Side-chain changes in a minibinder against an MPN domain-containing protein

Target, an MPN domain-containing protein from Odoribacteraceae: MKSFRPNEVKLIYPTVKQAEQVRLVSPYEAFEFALQFYDEDTIQHHITTKVILLSGNSAVLGVMTVSESAHTYDIVETKFILQAAILANAKSIIVVSNSPSGDLEPNDAEKDLKNQIKLAAYLFDIELADYLLINNEDYYSFADNKVL

Starting binder, a helical minibinder of 82 residues: SDIERRLELAMLDMIAAPPGSERAQRRARKLAELFAAFLEENGEEDDEDAMSPDELEDLLLRDKEEALMYIARYIRRERRRQ

A model of the two together, with the target as the first chain:
């Protein structure tokens, strides 16, 4: 018998002293940080979307897995992303999704998700600081490509 | 404030509600009522420019984005006053 947990959401809040805060001020830093939360065995097999919650000085407040594995991209829930951000008092967020194929060119669904999250975040005075598409070697940043 | 936090969470629930669903209808009513309570807590219940709960509920169901932007403007205005 196999158990199946397609929609399990895990929220990670690092507890840090102010002097030891992790700060993410570039897409490359965000990519390197986010990659640590992906399993090398799964990053090439299914899409996992995560959100990095940031303070007003870009310090990491937490990382949450929004969506895992067997579901299509359209099951990513903007509600879960913004609920975490509101409750954590985040001032900005970075959304990260891996590409199992390795292709980092944004498709229409990813562009639509970016726009949906940006609008929703704006309503709550939360900035979408970036949306990263990643694989195990490289990333695409909507911010770097000036299409955020 | 507790009302402002509840208002924001209700806005989020409304964003997630499928258009035309019974869930959207219930959430629009709840959100409109919370907005009225927000206005009352902030002394804005007599603001001539504020929509009534019935007007806001209707707008939430017709044009959700416009309705949510309207609520967001009031929240921002109150934050500036504090």

The site centred on a target helix that displayed Leu119, Tyr122, Leu123 and Phe124, a largely hydrophobic patch. Target Asn115 and Gln116 lay earlier on that helix, Asp125 in the loop after it, and Lys79 on another helix. The starting binder met this surface mainly through helices 1 and 4, and its Asp13 formed a salt bridge with target Lys79.

Nothing here was measured; all structures and outcomes were computed. Each mutant was made from, and compared with, the best design up to that point, called the template.

1. R79V replaced an arginine of binder helix 4 that only grazed target Phe124 and Asp125. Once it was in the sequence, predicted affinity was lower, and the starting design remained the template. The mutant could not be placed reliably on the target. Such faint contacts hardly explained the loss, although a positive charge near Asp125 may have mattered.

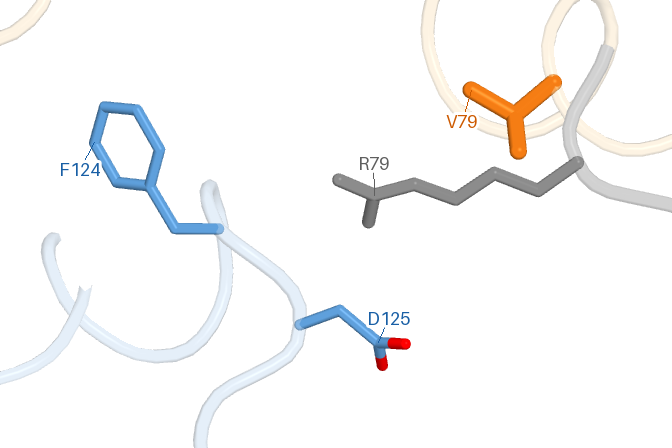
R79V beside target Phe124 and Asp125, with the old side chain gray, the new one orange and target residues blue, as in all the close-ups. The close-ups each come from a single predicted structure, whose polar contacts are dashed; a bond that most other predictions lack is treated as absent in the text.

2. M11A shortened a residue of binder helix 1 that lay against target Phe124. Carrying it, the binder was predicted to attach more firmly, and this mutant became the template. The pose shifted, bringing Ala11 against target Leu123. Binder Leu12 left target Leu82 and Gln83 and gained Ala120, while binder Ile15 moved from Phe124 to Gln116 and Leu119. Removing bulk probably let helix 1 settle differently on the patch.

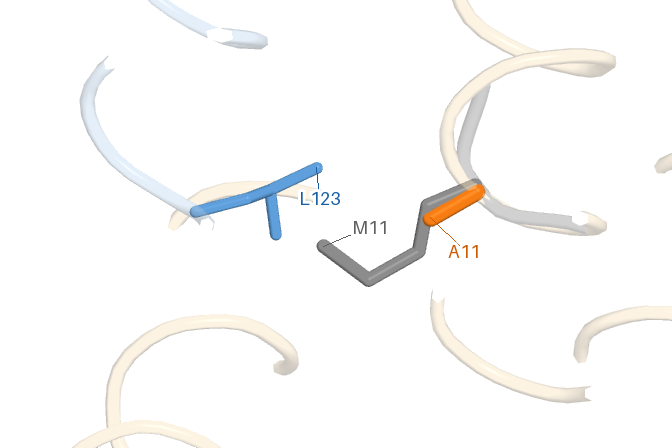
M11A beside target Leu123, with the old binder laid onto the new pose.

3. M69Y changed a methionine of binder helix 4 that rested on target Leu119 and Tyr122. It counted as an upgrade to predicted binding and was carried forward. Tyr69 kept both partners, and binder Leu12 and Ile75 gained contact with target Leu123. The rigid, hydroxyl-tipped ring may have fitted this spot better than a flexible chain, seating both helices more closely.

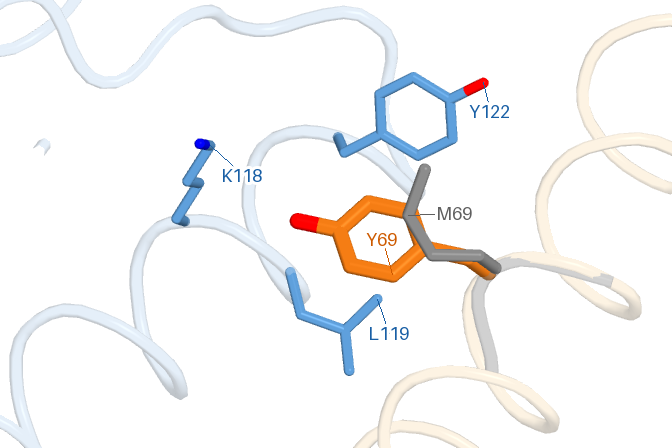
M69Y with target Lys118, Leu119 and Tyr122.

4. A11M+E65D+L68I+R76E altered both contact helices. In the template, Ala11 brushed target Leu123, Glu65 hydrogen-bonded to Asn115, and Leu68 lay on Leu119. Binder Arg76 hydrogen-bonded to the backbone of target Tyr122 and formed a salt bridge with Asp125. As a result of these changes, computed affinity decreased sharply, and none was kept. No dependable pose emerged. The charge reversal beside Asp125 was a plausible cause, but this mutant could not separate it from the other changes.

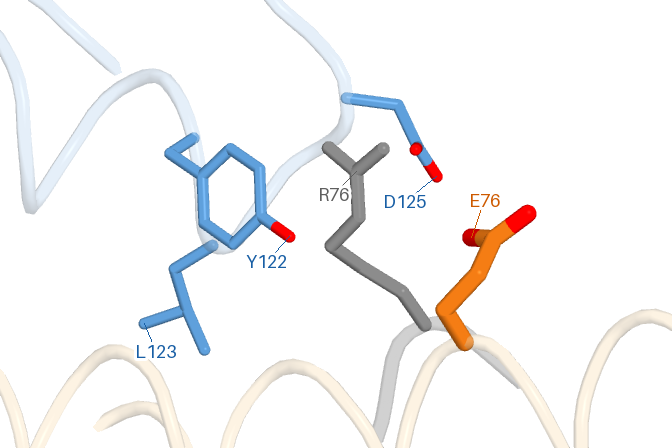
R76E with target Tyr122, Leu123 and Asp125, the mutant laid onto the template's pose.

5. Y69D put a small acid in place of the binder ring that covered target Leu119 and Tyr122. Owing to it, the modelled complex weakened greatly, and the template stood. The binder found no well-defined position. Aspartate probably offered too little nonpolar surface, and its charge would have been costly to withdraw from water beside a leucine.

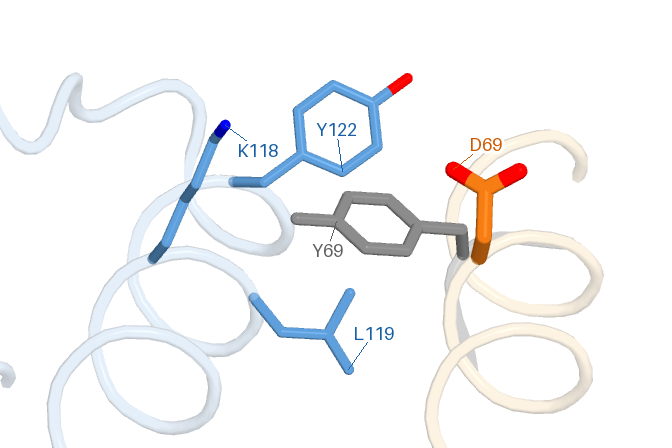
Y69D with target Lys118, Leu119 and Tyr122.

6. R76E, now alone, reversed the charge of the binder residue that held the backbone of target Tyr122 and paired with Asp125. It made predicted binding far weaker and was dropped. The pose was again uncertain. Glutamate could not donate the hydrogen bond and presumably repelled Asp125. This change thus sufficed for a large loss like that of mutant 4, though its companions there were not shown to be harmless.

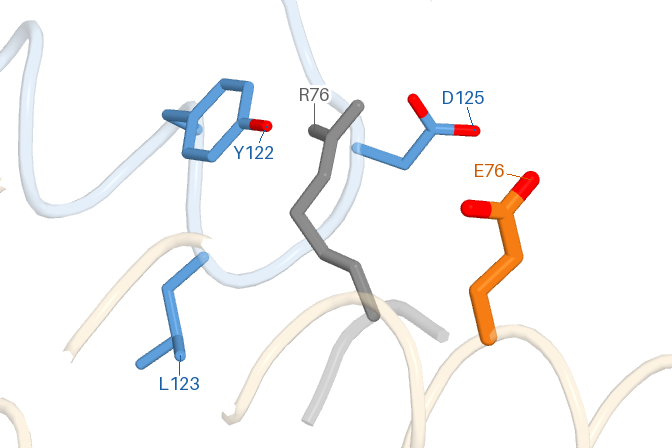
R76E with target Tyr122, Leu123 and Asp125.

7. Y69Q exchanged the binder tyrosine on target Leu119 and Tyr122 for a neutral amide. Once it was in place, expected affinity was much lower, so tyrosine stayed. Gln69 merely skimmed Leu119, and binder Leu12 and Ile75 both lost target Leu123. These were the contacts that had arrived with M69Y, which suggested that the tyrosine supported packing well beyond its own neighbours.

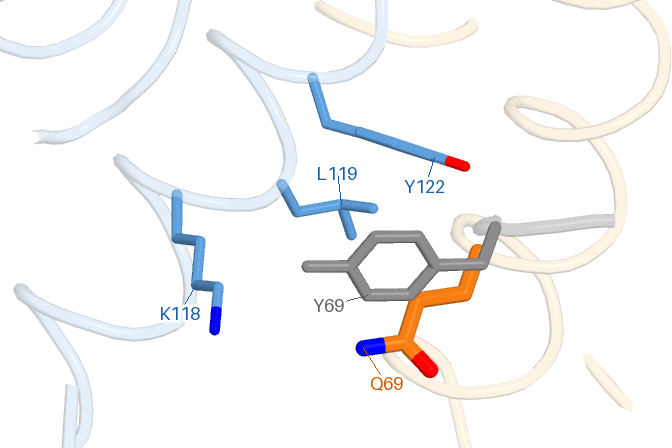
Y69Q with target Lys118, Leu119 and Tyr122.

8. R79M removed a binder arginine that, in this template, hydrogen-bonded to the backbone of target Leu123 and formed a salt bridge with Asp125. Carrying it, the binder was predicted to attach far less firmly, and the change was discarded. Met79 lay against target Phe124, while binder Ile75 lost Leu123. The new hydrophobic contact apparently could not repay the polar ones: the end of a helix exposes backbone carbonyls, and with an acid alongside, it suits arginine well.

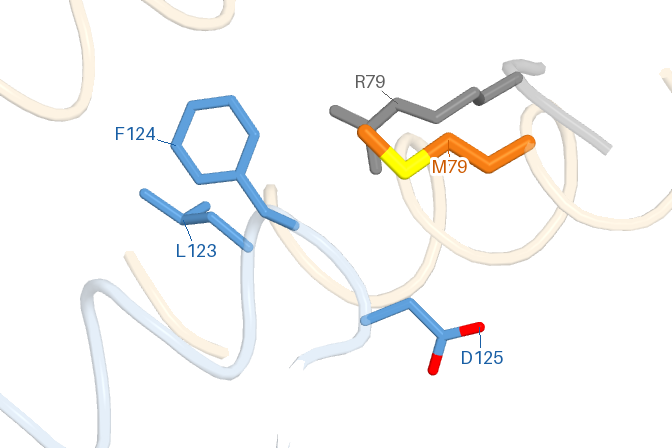
R79M with target Leu123, Phe124 and Asp125.

9. R73F replaced an arginine of binder helix 4 that leaned on target Tyr122. It amounted to a roughly neutral change for predicted binding, and the template was retained. Phe73 made no lasting contact with the target. The arginine's packing therefore seemed to be worth little, and placing one aromatic residue near another did not ensure stacking.

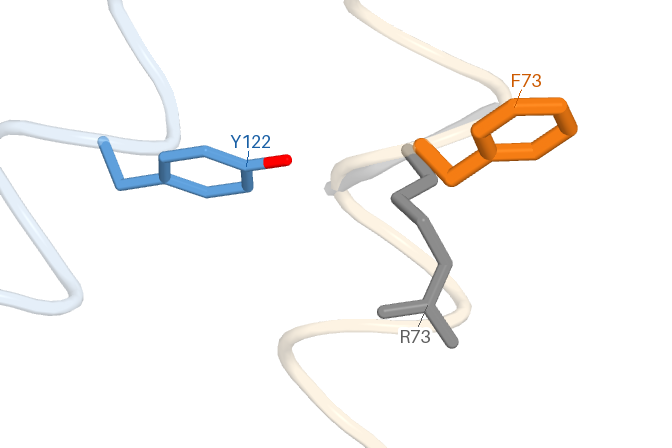
R73F beside target Tyr122.

10. R73D gave the opposite charge to the same binder position, where arginine touched target Tyr122. As a result, computed affinity increased, and the mutant became the template. Asp73 lay against Tyr122 and also hydrogen-bonded to it. A carboxylate is a good acceptor for a tyrosine hydroxyl, and the added bond, which neither arginine nor phenylalanine had made, was the likely source of the gain.

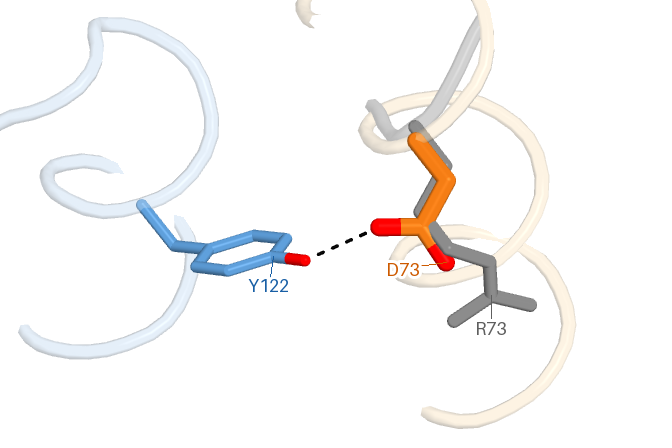
R73D beside target Tyr122.

11. R23A trimmed a residue of binder helix 2 that had no persistent contact with the target. With this change, the modelled complex stayed about as strong as before, and the template was kept. Ala23 was likewise out of contact, which probably explained the indifference. Binder Asp73 lost its packing against target Tyr122 at no evident cost.

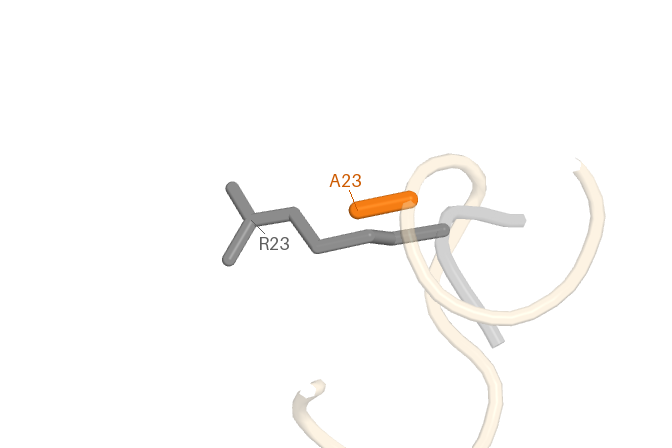
R23A, with no target residue near enough to be drawn.

12. E8K+L12M+E65D+A72I changed interface residues on both helices. On binder helix 1, Glu8 touched target Phe124, and Leu12 sat among Lys79, Ala120, Leu123 and Phe124. On helix 4, Glu65 touched target Asn115, and Ala72 faced Tyr122 and Leu123. The set made predicted binding far weaker and was not adopted. Lys8 moved to target Leu123, Met12 kept the leucine's partners, Asp65 moved to Leu119, and Ile72 added Leu119. Binder Asp73 and Ile75 lost their packing on Tyr122 and Leu123, respectively. A branched residue at position 72 may have propped helix 4 away, but no change was tested alone.

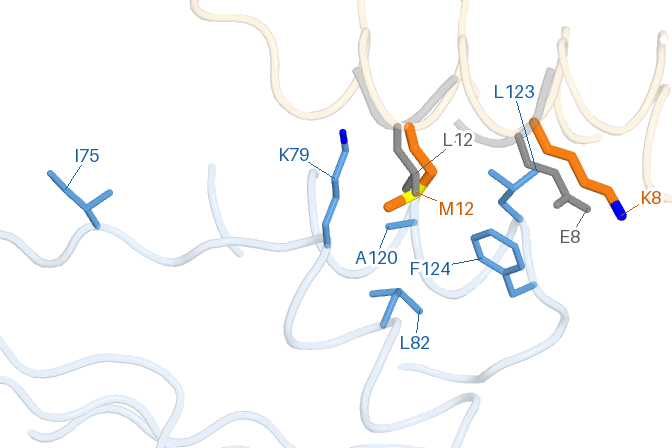
L12M and E8K with target Ile75, Lys79, Leu82, Ala120, Leu123 and Phe124.

13. L9D+E22P+L59A+Y74I changed one residue in each binder helix, none in steady contact with the target. Once these were in the sequence, predicted affinity was higher, and all four entered the template. Only Asp9 reached the target, lightly touching Lys79. Binder Arg76 gained a hydrogen bond to target Tyr122, while binder Glu65 left Asn115. An acid near the lysine may have helped, as may small adjustments within the binder's fold, but the contacts did not single out a cause.

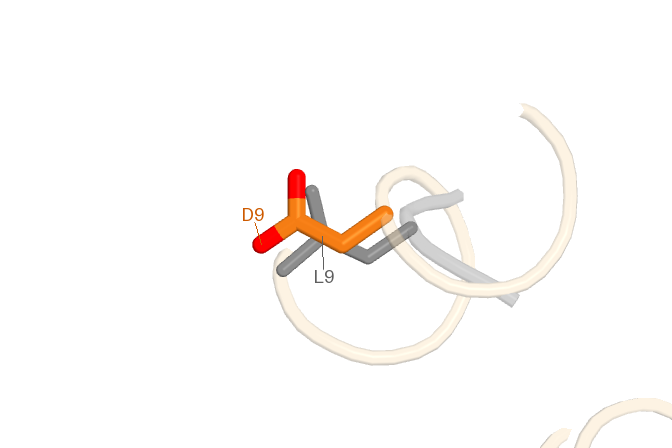
L9D, with no target residue near enough to be drawn.

14. Y69F removed only the hydroxyl from the binder ring lying on target Leu119 and Tyr122. Carrying it, the binder was expected to attach less firmly, and the template did not change. Phe69 kept Tyr122 but lost Leu119. An aromatic ring alone was evidently insufficient; the hydroxyl may have supplied the reach or orientation needed to span both residues.

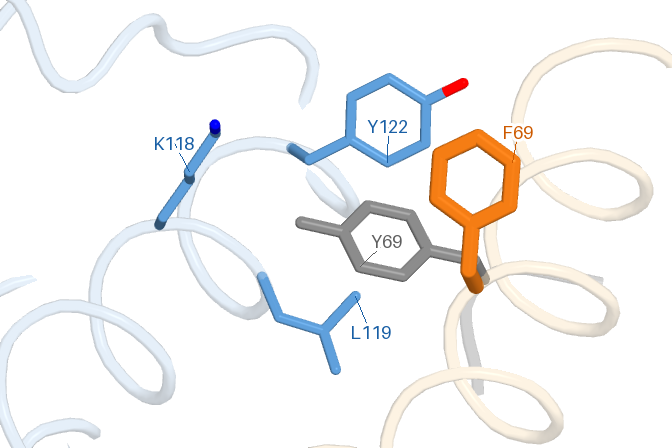
Y69F with target Lys118, Leu119 and Tyr122.

15. Y69N substituted a short amide for the same binder tyrosine on target Leu119 and Tyr122. It counted as a downgrade to predicted binding and was set aside. Asn69 made only glancing contact with either partner. Together with the other changes at this position, this implied that polarity without the ring was also inadequate.

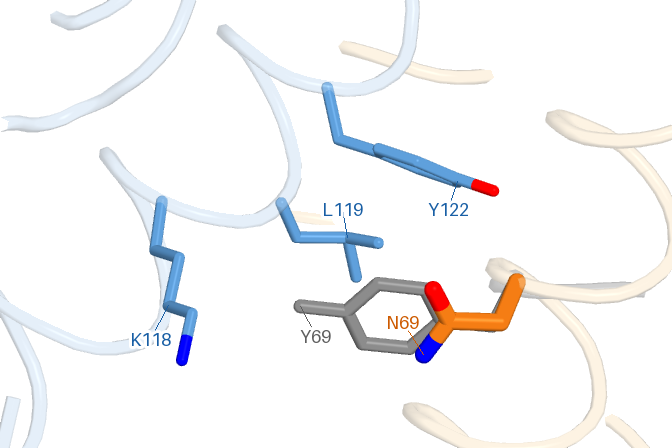
Y69N with target Lys118, Leu119 and Tyr122.

16. L12N+L68Y+I75V+R79D altered three hydrophobic residues and a charged one. Binder Leu12 touched target Lys79, Ala120, Leu123 and Phe124, while binder Leu68 and Ile75 covered Leu119 and Leu123, respectively. Binder Arg79 held the Leu123 backbone and Asp125. As a result of the changes, computed affinity decreased steeply, and the template stood. No trustworthy pose was found. An amide in the hydrophobic centre and an acid facing Asp125 were both likely liabilities, although their shares could not be separated.

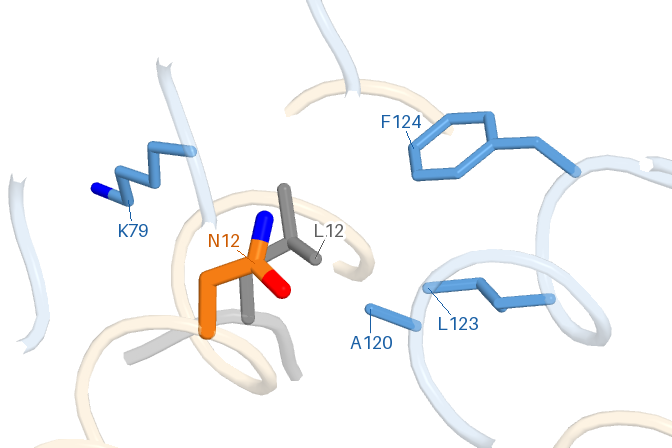
L12N with target Lys79, Ala120, Leu123 and Phe124, the mutant laid onto the template's pose.

17. A16L enlarged a residue of binder helix 1 that just reached target Gln116. With it, the modelled complex remained about as stable as before, and the change was not kept. Leu16 lay against target Thr78, Lys79 and Gln116, and binder Ala11 gained Leu123. Binder Leu12, however, lost Ala120, Leu123 and Phe124. Packing won at the rim appeared to be offset by packing surrendered at the centre.

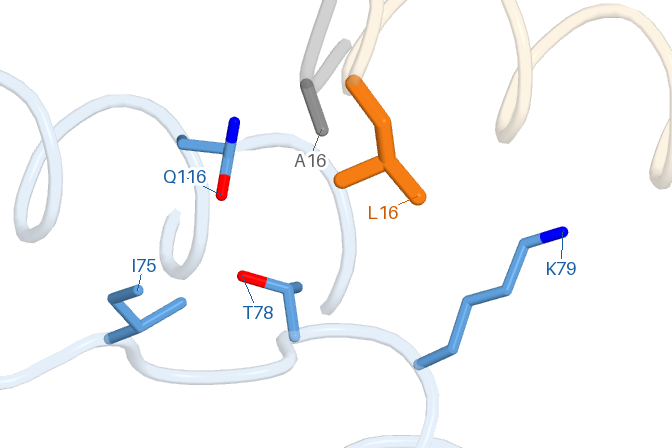
A16L with target Ile75, Thr78, Lys79 and Gln116.

The best design overall was mutant 13, which carried L9D+M11A+E22P+L59A+M69Y+R73D+Y74I relative to the start. It was predicted to bind far better than the starting binder, and its interface was modelled with confidence.

Final binder: SDIERRLEDAALDMIAAPPGSPRAQRRARKLAELFAAFLEENGEEDDEDAMSPDELEDALLRDKEEALYYIADIIRRERRRQ

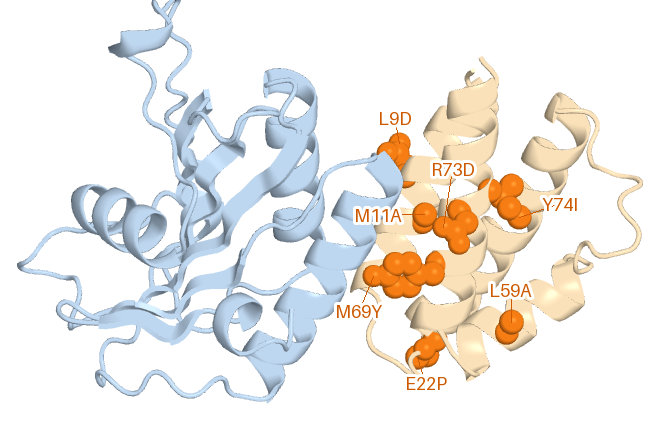
The whole final complex, with the target pale blue, the binder pale orange and the side chains that differ from the start as orange spheres.

Against this target, the predictions favored close hydrophobic cover for Leu119, Ala120, Leu123 and Phe124. Binder Leu12 and Ile15 supplied it from helix 1, with Glu8 also resting on Phe124, and Leu68, Ala72 and Ile75 supplied it from helix 4. Fit seemed to count for more than bulk, since alanine was preferred to methionine at binder position 11 and leucine brought no net gain at 16. Position 69 called for tyrosine, which spanned target Leu119 and Tyr122 and surpassed every alternative tried.

Around that centre, the predictions favored matched polar partners. Binder Arg76 and Arg79 hydrogen-bonded to the end of the target helix and, together with Arg80, formed salt bridges with target Asp125. Binder Asp73 hydrogen-bonded to target Tyr122, and binder Asp13, which was never varied, paired with target Lys79. The changes to avoid, by these predictions, were an acid at binder position 76, loss of the arginine at 79 and replacement of Tyr69. A polar residue at 12 and a bulky one at 72 were also suspect, though each was tried only alongside other changes.